Target, the bacterial transcription antitermination protein NusB: MGARRHRPRRQGRRRRPCLPCHGGARPPLAEDVSDRPSPSRRQAARLAAVQALYQWQEGQHGPAEIIEQFLGVRTGEAGEGGMRRDADRPLFKDVVEGAAQHKEELEQIVSSALAEDWTWARIDRLVRAILLAGAYELVHRRDVPPRVVINEYVEIAHAFYDQGEPSFINSVLDRVARQVRPAELVK

Starting minibinder, 90 residues: MPLPPNLTFAEFKALVQSLIRRFGRGEIGPEEFDAELAAYLAAAPPGFLARLEAVFDAPPDGEEPSDELRFIEAFRTLRYLRRQQRRARR

Co-folded model of the target and the binder:
């Protein structure tokens, strides 16, 4: 195992339900970010976006159709969507649609960040989905610090892989960040 | 390949992650992936299926997910995607 993730550790245990039934005033905002999508909700959205982009690479369906499937708009035999109900849906939609719309740009950027013995075609499809989503956020969601984006997608990789894949993804996304946001990661 | 019944979570996770890697490298095809996944699920740790459903229906309010919950969430979505891909093949 060995994937150490730097999580906002202390926020998780103190949360109260956000429903009107909580006693009186909401918990103090100065202590956490309870009114914005929590890190857990954003990470659920990123996880779902990676898996939607994985499916999209099959080439059979457009991103809008896949998004509908994940949101549960079209109930299949399972009668369930492809992501947690509380996931940050705007983030999910943005990453899936944006990465698909900019695929050629993102593929070129990621390819330029690969080591010499790697090509885009050699990378397995799920790793490509993680790299596309991560590269999209690095390039097109500049309101999020690059190290945060990288760490979140490496953490997602640890859900799927226990070997060298997370370290490979970290290295590639770090290089992408240095290419597209050099002032923030020149070190 | 004989699997012990009631794998530990760590064993189940490791088998699934290995399966994902082999599939991603092209070492196995979609049918073999589905068959191995079904076998691992049949040997899943006690209570795993119930936790799969709990993650979807009632996720923890504001709590950071454990590594276990994050894997369960990812695995649930993986099963959903495999079901959709099998339906698309007809």

The site combines NusB's helical surface around Gln51, Phe70 and Phe160, the loop from Glu80 to Arg85, and an acidic patch at Asp162 and Glu165. Structures and effects on binding are all computed by a model, not measured. Each step makes one or more swaps in the reference, the best binder so far, and is compared with it.

## Step 1

True or false: P59V weakens binding to NusB?

Prediction: False; binding barely shifts. The binder's loop residue Pro59 rests against target Arg84, whereas valine only grazes target Asp86. Binder Phe56 picks up contact with Arg84, perhaps compensating. The starting design remains the reference.

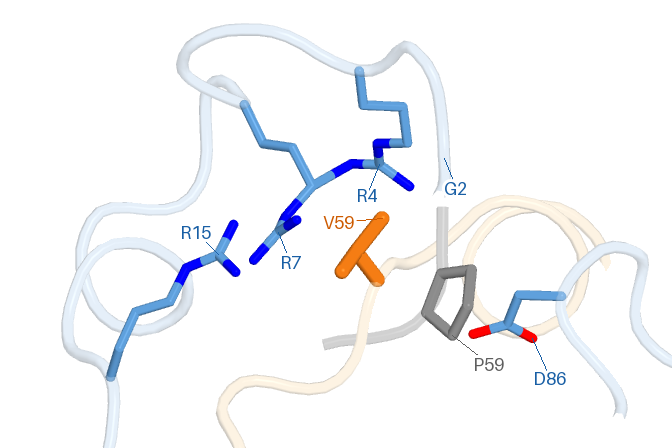
P59V near target Arg15 and Asp86, with the old binder overlaid on the new pose, the old side chain gray, the new one orange and target residues blue. The close-ups each come from a single predicted structure, whose polar contacts are dashed; some don't hold up in repeat predictions, and the text doesn't count them.

## Step 2

Does the E63T and Y80G variant improve binding?

Prediction: No, it is a large regression. In the reference, loop residue Glu63 makes no lasting target contact, while Tyr80 in helix 4 hydrogen-bonds to the backbone of target Gln69 and lies against target Glu80, Gly81 and Gly82. Glycine plausibly forfeits this, though the variant cannot be placed confidently.

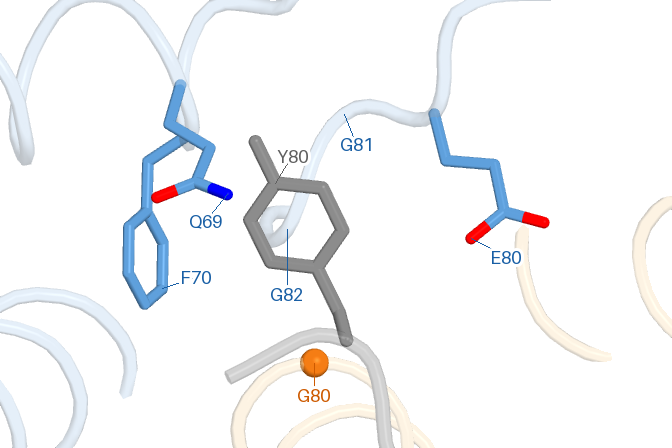
Y80G beside target Gln69, Phe70 and Gly81.

## Step 3

Do R21L and E63F make a better or a worse binder?

Prediction: A far worse one, with no reliable pose. Binder Arg21, in helix 1, forms salt bridges with target Asp162 and Glu165. Leucine cannot, although the loop swap may share the blame.

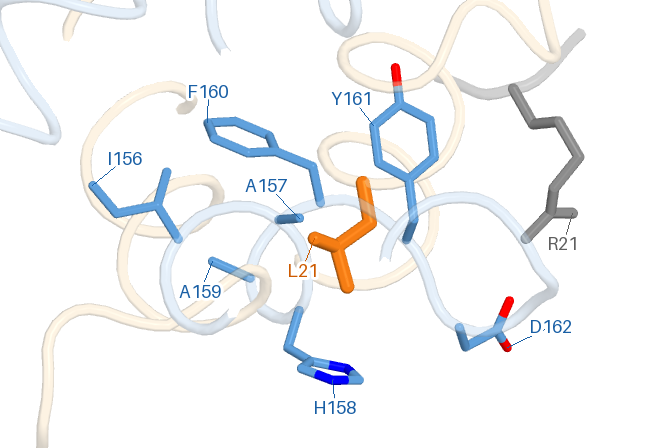
R21L on the reference pose, near target Phe160, Tyr161 and Asp162.

## Step 4

If we make E63L and D67K, do we lose affinity?

Prediction: Yes, affinity falls sharply, and the pose is uncertain. Neither binder Glu63 nor Asp67, in helix 4, touches NusB consistently, so the contacts do not explain the loss.

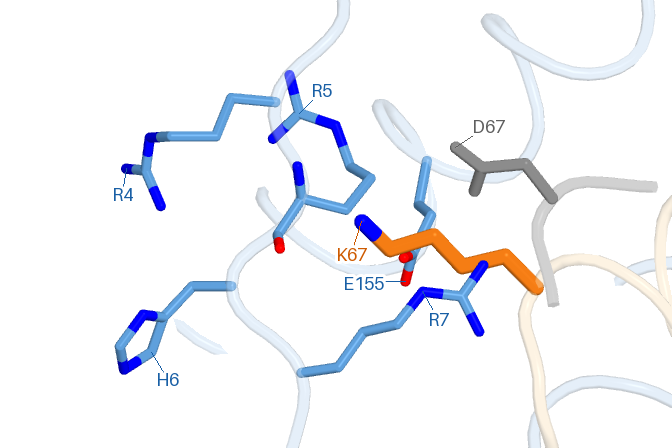
D67K on the reference pose, near target Arg4, Arg7 and Glu155.

## Step 5

True or false: G62R with Y80A makes a weaker binder?

Prediction: True, much weaker, and its placement is unclear. Binder Gly62 sits in a loop without steady target contact. Losing the ring and hydroxyl of binder Tyr80 seems the likelier cause, but the swaps are not separated.

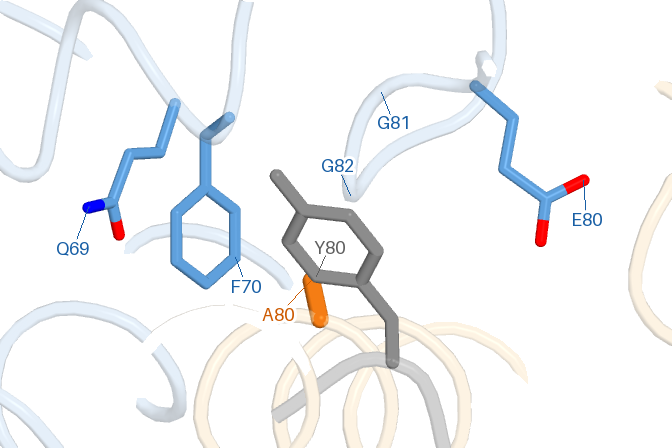
Y80A on the reference pose, beside target Gln69 and Gly82.

## Step 6

Does the E73F and T77S variant represent an improvement?

Prediction: No, a regression, with no dependable pose. In binder helix 4, Glu73 forms a salt bridge with target Arg84, and Thr77 meets target Gln51, Phe70 and the Gly82 backbone. Phenylalanine drops the charge and serine drops a methyl group; either could matter.

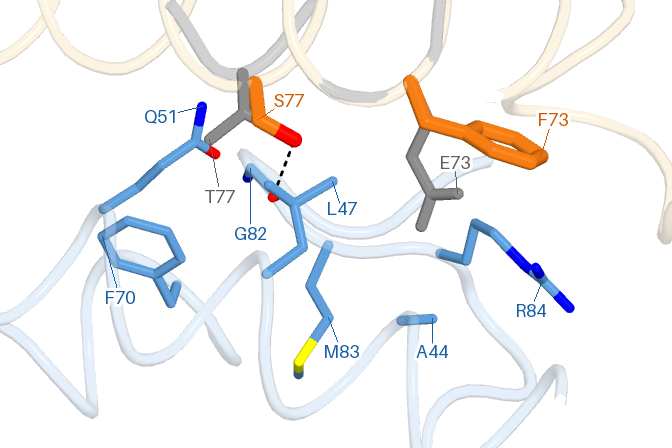
T77S and E73F among target Gln51, Phe70 and Arg84.

## Step 7

Does F71M turn this into a better or a worse binder?

Prediction: A much worse binder, which cannot be positioned reliably. Binder Phe71, in helix 4, only brushes target Ala159, so direct contact explains little. Its ring may instead support the binder's own fold.

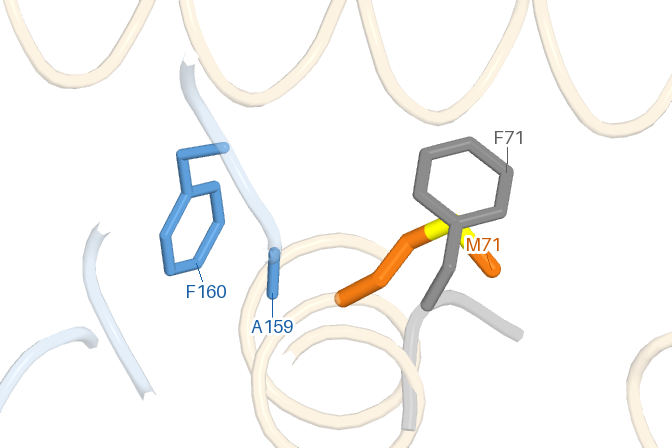
F71M on the reference pose, near target Ala159 and Phe160.

## Step 8

If we make E63D and F71W, does affinity fall?

Prediction: Yes, it falls, leaving the pose in doubt. The swaps preserve the acid at binder position 63 and an aromatic ring at 71. The loss is milder than with methionine, hinting that tryptophan partly stands in for phenylalanine.

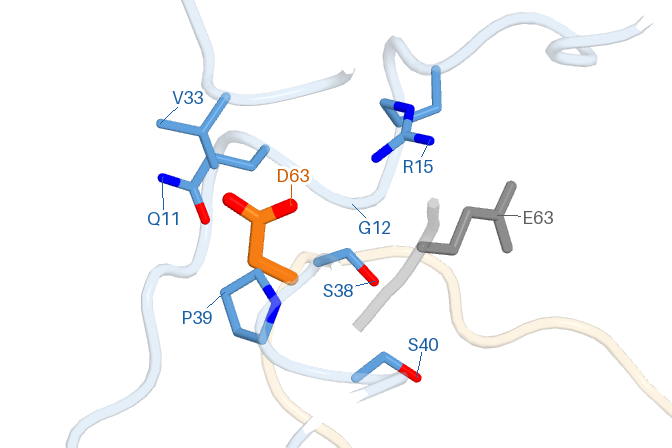
E63D on the reference pose, near target Arg15 and Ser38.

## Step 9

True or false: Q17V weakens the binder?

Prediction: True, greatly, and no trustworthy pose emerges. Binder Gln17, in helix 1, hydrogen-bonds to the backbone of target His158 and Ala159 and nestles against target Phe160, Tyr161 and Asp162. Valine lacks both the reach and the amide, which probably explains the loss.

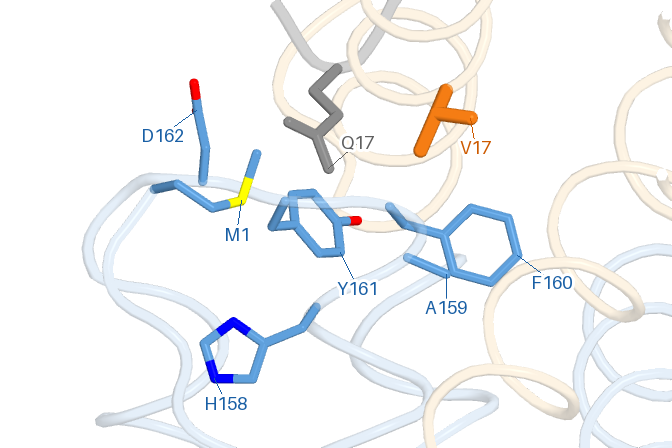
Q17V on the reference pose, beside target His158 through Asp162.

## Step 10

Is E63G with Y80L an improvement in binding?

Prediction: No, a regression, with uncertain placement. Leucine cannot reproduce binder Tyr80's hydrogen bond to target Gln69. Its bulk may soften the loss relative to glycine or alanine, though the accompanying loop swaps differ.

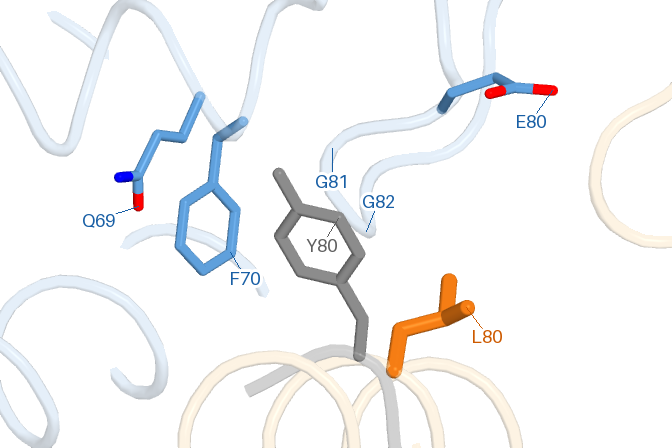
Y80L beside target Gln69, Phe70 and Gly81.

## Step 11

Would E63D and Y80A give a better or a worse binder?

Prediction: A far worse binder, without a settled pose. The binder's loop keeps its charge, so suspicion falls mainly on removing the tyrosine that covers target Gly81 and Gly82.

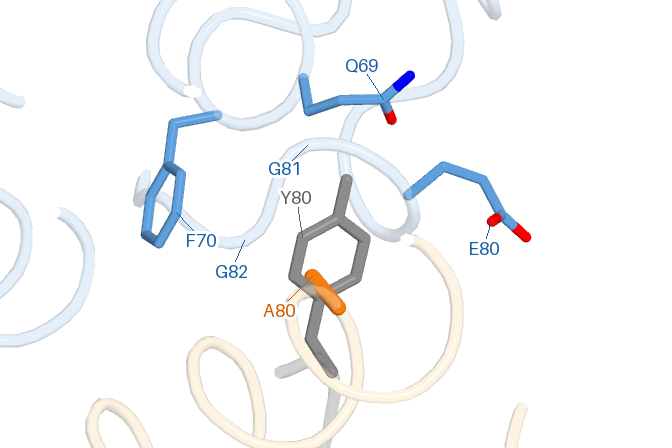
Y80A beside target Glu80, Gly81 and Gly82.

## Step 12

If we make G62W and Y80S, do we lose affinity?

Prediction: Yes, a great deal, and the pose is unreliable. Serine has a hydroxyl but is probably too short to reach target Gln69 as tyrosine does. Tryptophan may also restrict the binder's loop.

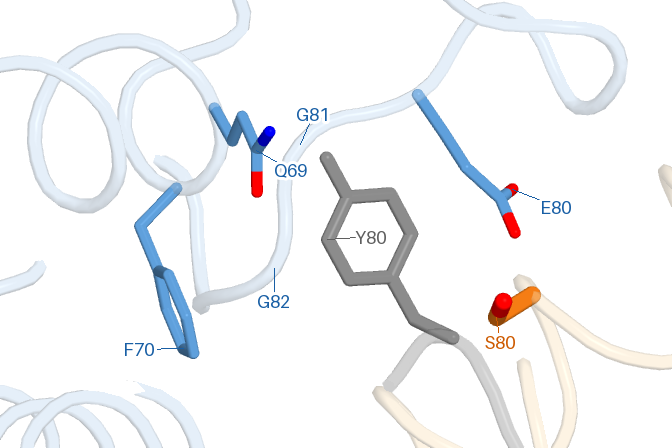
Y80S on the reference pose, beside target Gln69 and Phe70.

## Step 13

True or false: L78Y makes a weaker binder?

Prediction: False, it becomes stronger. Binder Leu78, in helix 4, hardly reaches target Gln51, whereas tyrosine presses against target Gln51 and Phe160. The larger ring appears to fill unused space. Binder Phe56 also gains contact with target Arg84. This variant becomes the reference.

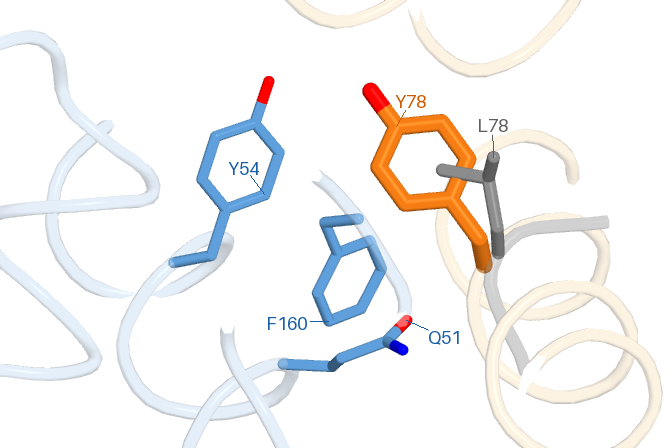
L78Y among target Gln51, Tyr54 and Phe160.

## Step 14

Does adding F56Q and P59V improve binding?

Prediction: No, it is a regression. Binder Phe56, in helix 3, lies along target Met83, Arg84 and Arg85; glutamine instead hydrogen-bonds to the backbone of target Gly81 and Met83. Binder Val59 keeps proline's contact with target Arg84 but not Asp86, and binder Arg21 loses its salt bridge to target Glu165. New contacts, including a salt bridge from binder Arg83 to target Glu80, apparently fail to compensate.

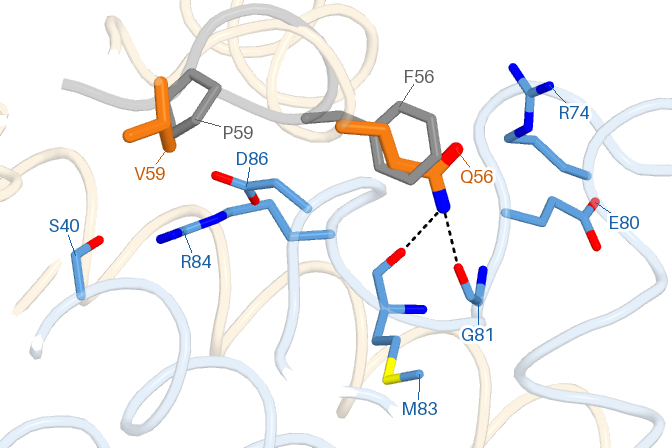
F56Q and P59V near target Gly81, Met83, Arg84 and Asp86.

## Step 15

Do F56Q and L81V make a better or a worse binder?

Prediction: A far better binder. Binder Gln56 trades phenylalanine's packing for a backbone-to-backbone hydrogen bond with target Arg85. In helix 4, binder Leu81 touches target Tyr54 and Gln55; valine keeps both and adds target Gln51 and Phe70. Binder Gln84 gains contact with target Gln69, while binder Ala74 loses its hydrogen bond to target Gln51.

The compact valine may seat the helix more snugly, but neither swap is tested alone. Both join L78Y in the reference.

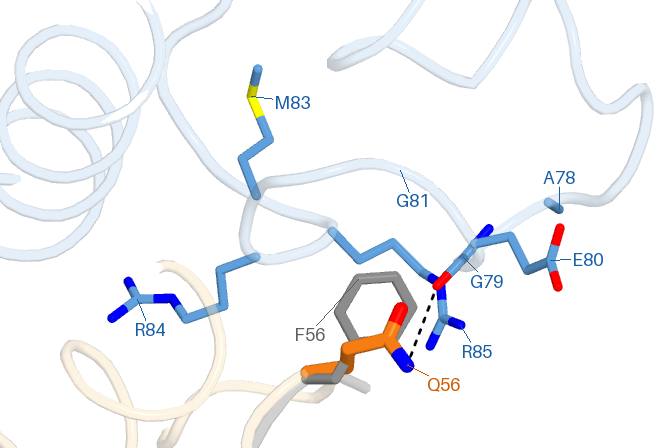
F56Q beside target Met83, Arg84 and Arg85.

## Step 16

If we now make Y80A alone, do we lose affinity?

Prediction: Yes, affinity falls. Binder Tyr80 hydrogen-bonds to target Gln69 and covers target Phe70, Gly81 and Gly82, while alanine merely skims target Glu80 and Gly82. Binder Arg76 and Thr77 gain hydrogen bonds to the target's Gly82 backbone, seemingly too little to replace the tyrosine.

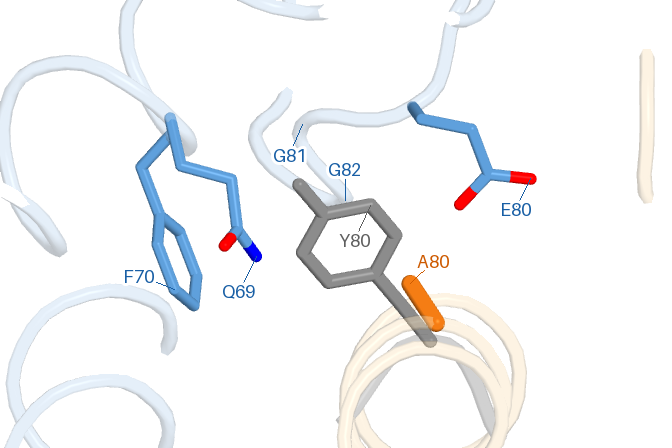
Y80A beside target Gln69, Phe70 and Gly82.

## Step 17

True or false: Y80R weakens binding?

Prediction: True, it becomes weaker. Arginine touches target Phe70 and hydrogen-bonds to the backbone of target Gly81, but tyrosine's contacts with target Gln69 disappear, as does binder Arg76's bond to Gly81. Length and polarity alone seem insufficient here.

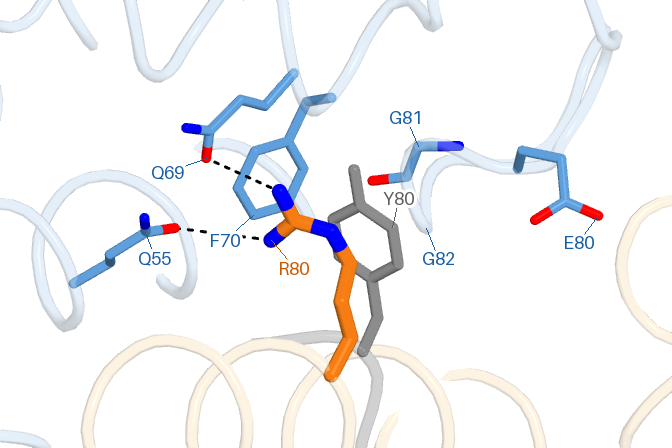
Y80R beside target Gln69, Phe70 and Gly81.

## What NusB wants from a binder

The best design carries F56Q, L78Y and L81V and is predicted to bind far better than the start: MPLPPNLTFAEFKALVQSLIRRFGRGEIGPEEFDAELAAYLAAAPPGFLARLEAVQDAPPDGEEPSDELRFIEAFRTYRYVRRQQRRARR

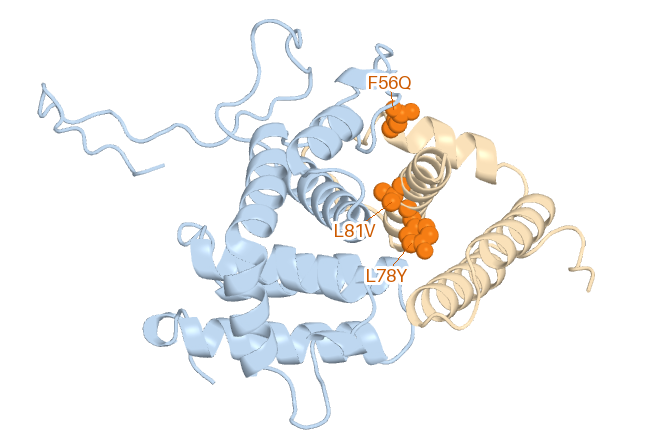
The final complex, with NusB pale blue, the binder pale orange and the side chains changed by F56Q, L78Y and L81V as orange spheres.

The predictions favor a closely fitted helix 4. Binder Tyr78 sets a large ring against target Gln51, Tyr54, Leu126 and Phe160, and binder Tyr80 covers the target's glycine-rich loop while bonding to the target's Gln69 backbone. A compact Val81 is favored together with Gln56 on the binder.

Polar contacts surround this core. The amide of binder Gln17 suits the backbone of target His158 and Ala159. Binder Arg21, Arg25 and Arg70 pair with target Asp162, Glu165 and Glu155, while binder Asp57 and Glu73 pair with target Arg85 and Arg84.

In the binder, the predictions argue against replacing Gln17, Phe71 or Tyr80. Paired swaps also counsel caution about removing the charge of Arg21 or Glu73, or reversing that of Asp67. Every variant altering Gly62 or Glu63 fares worse, but always alongside another swap, so their own roles remain open.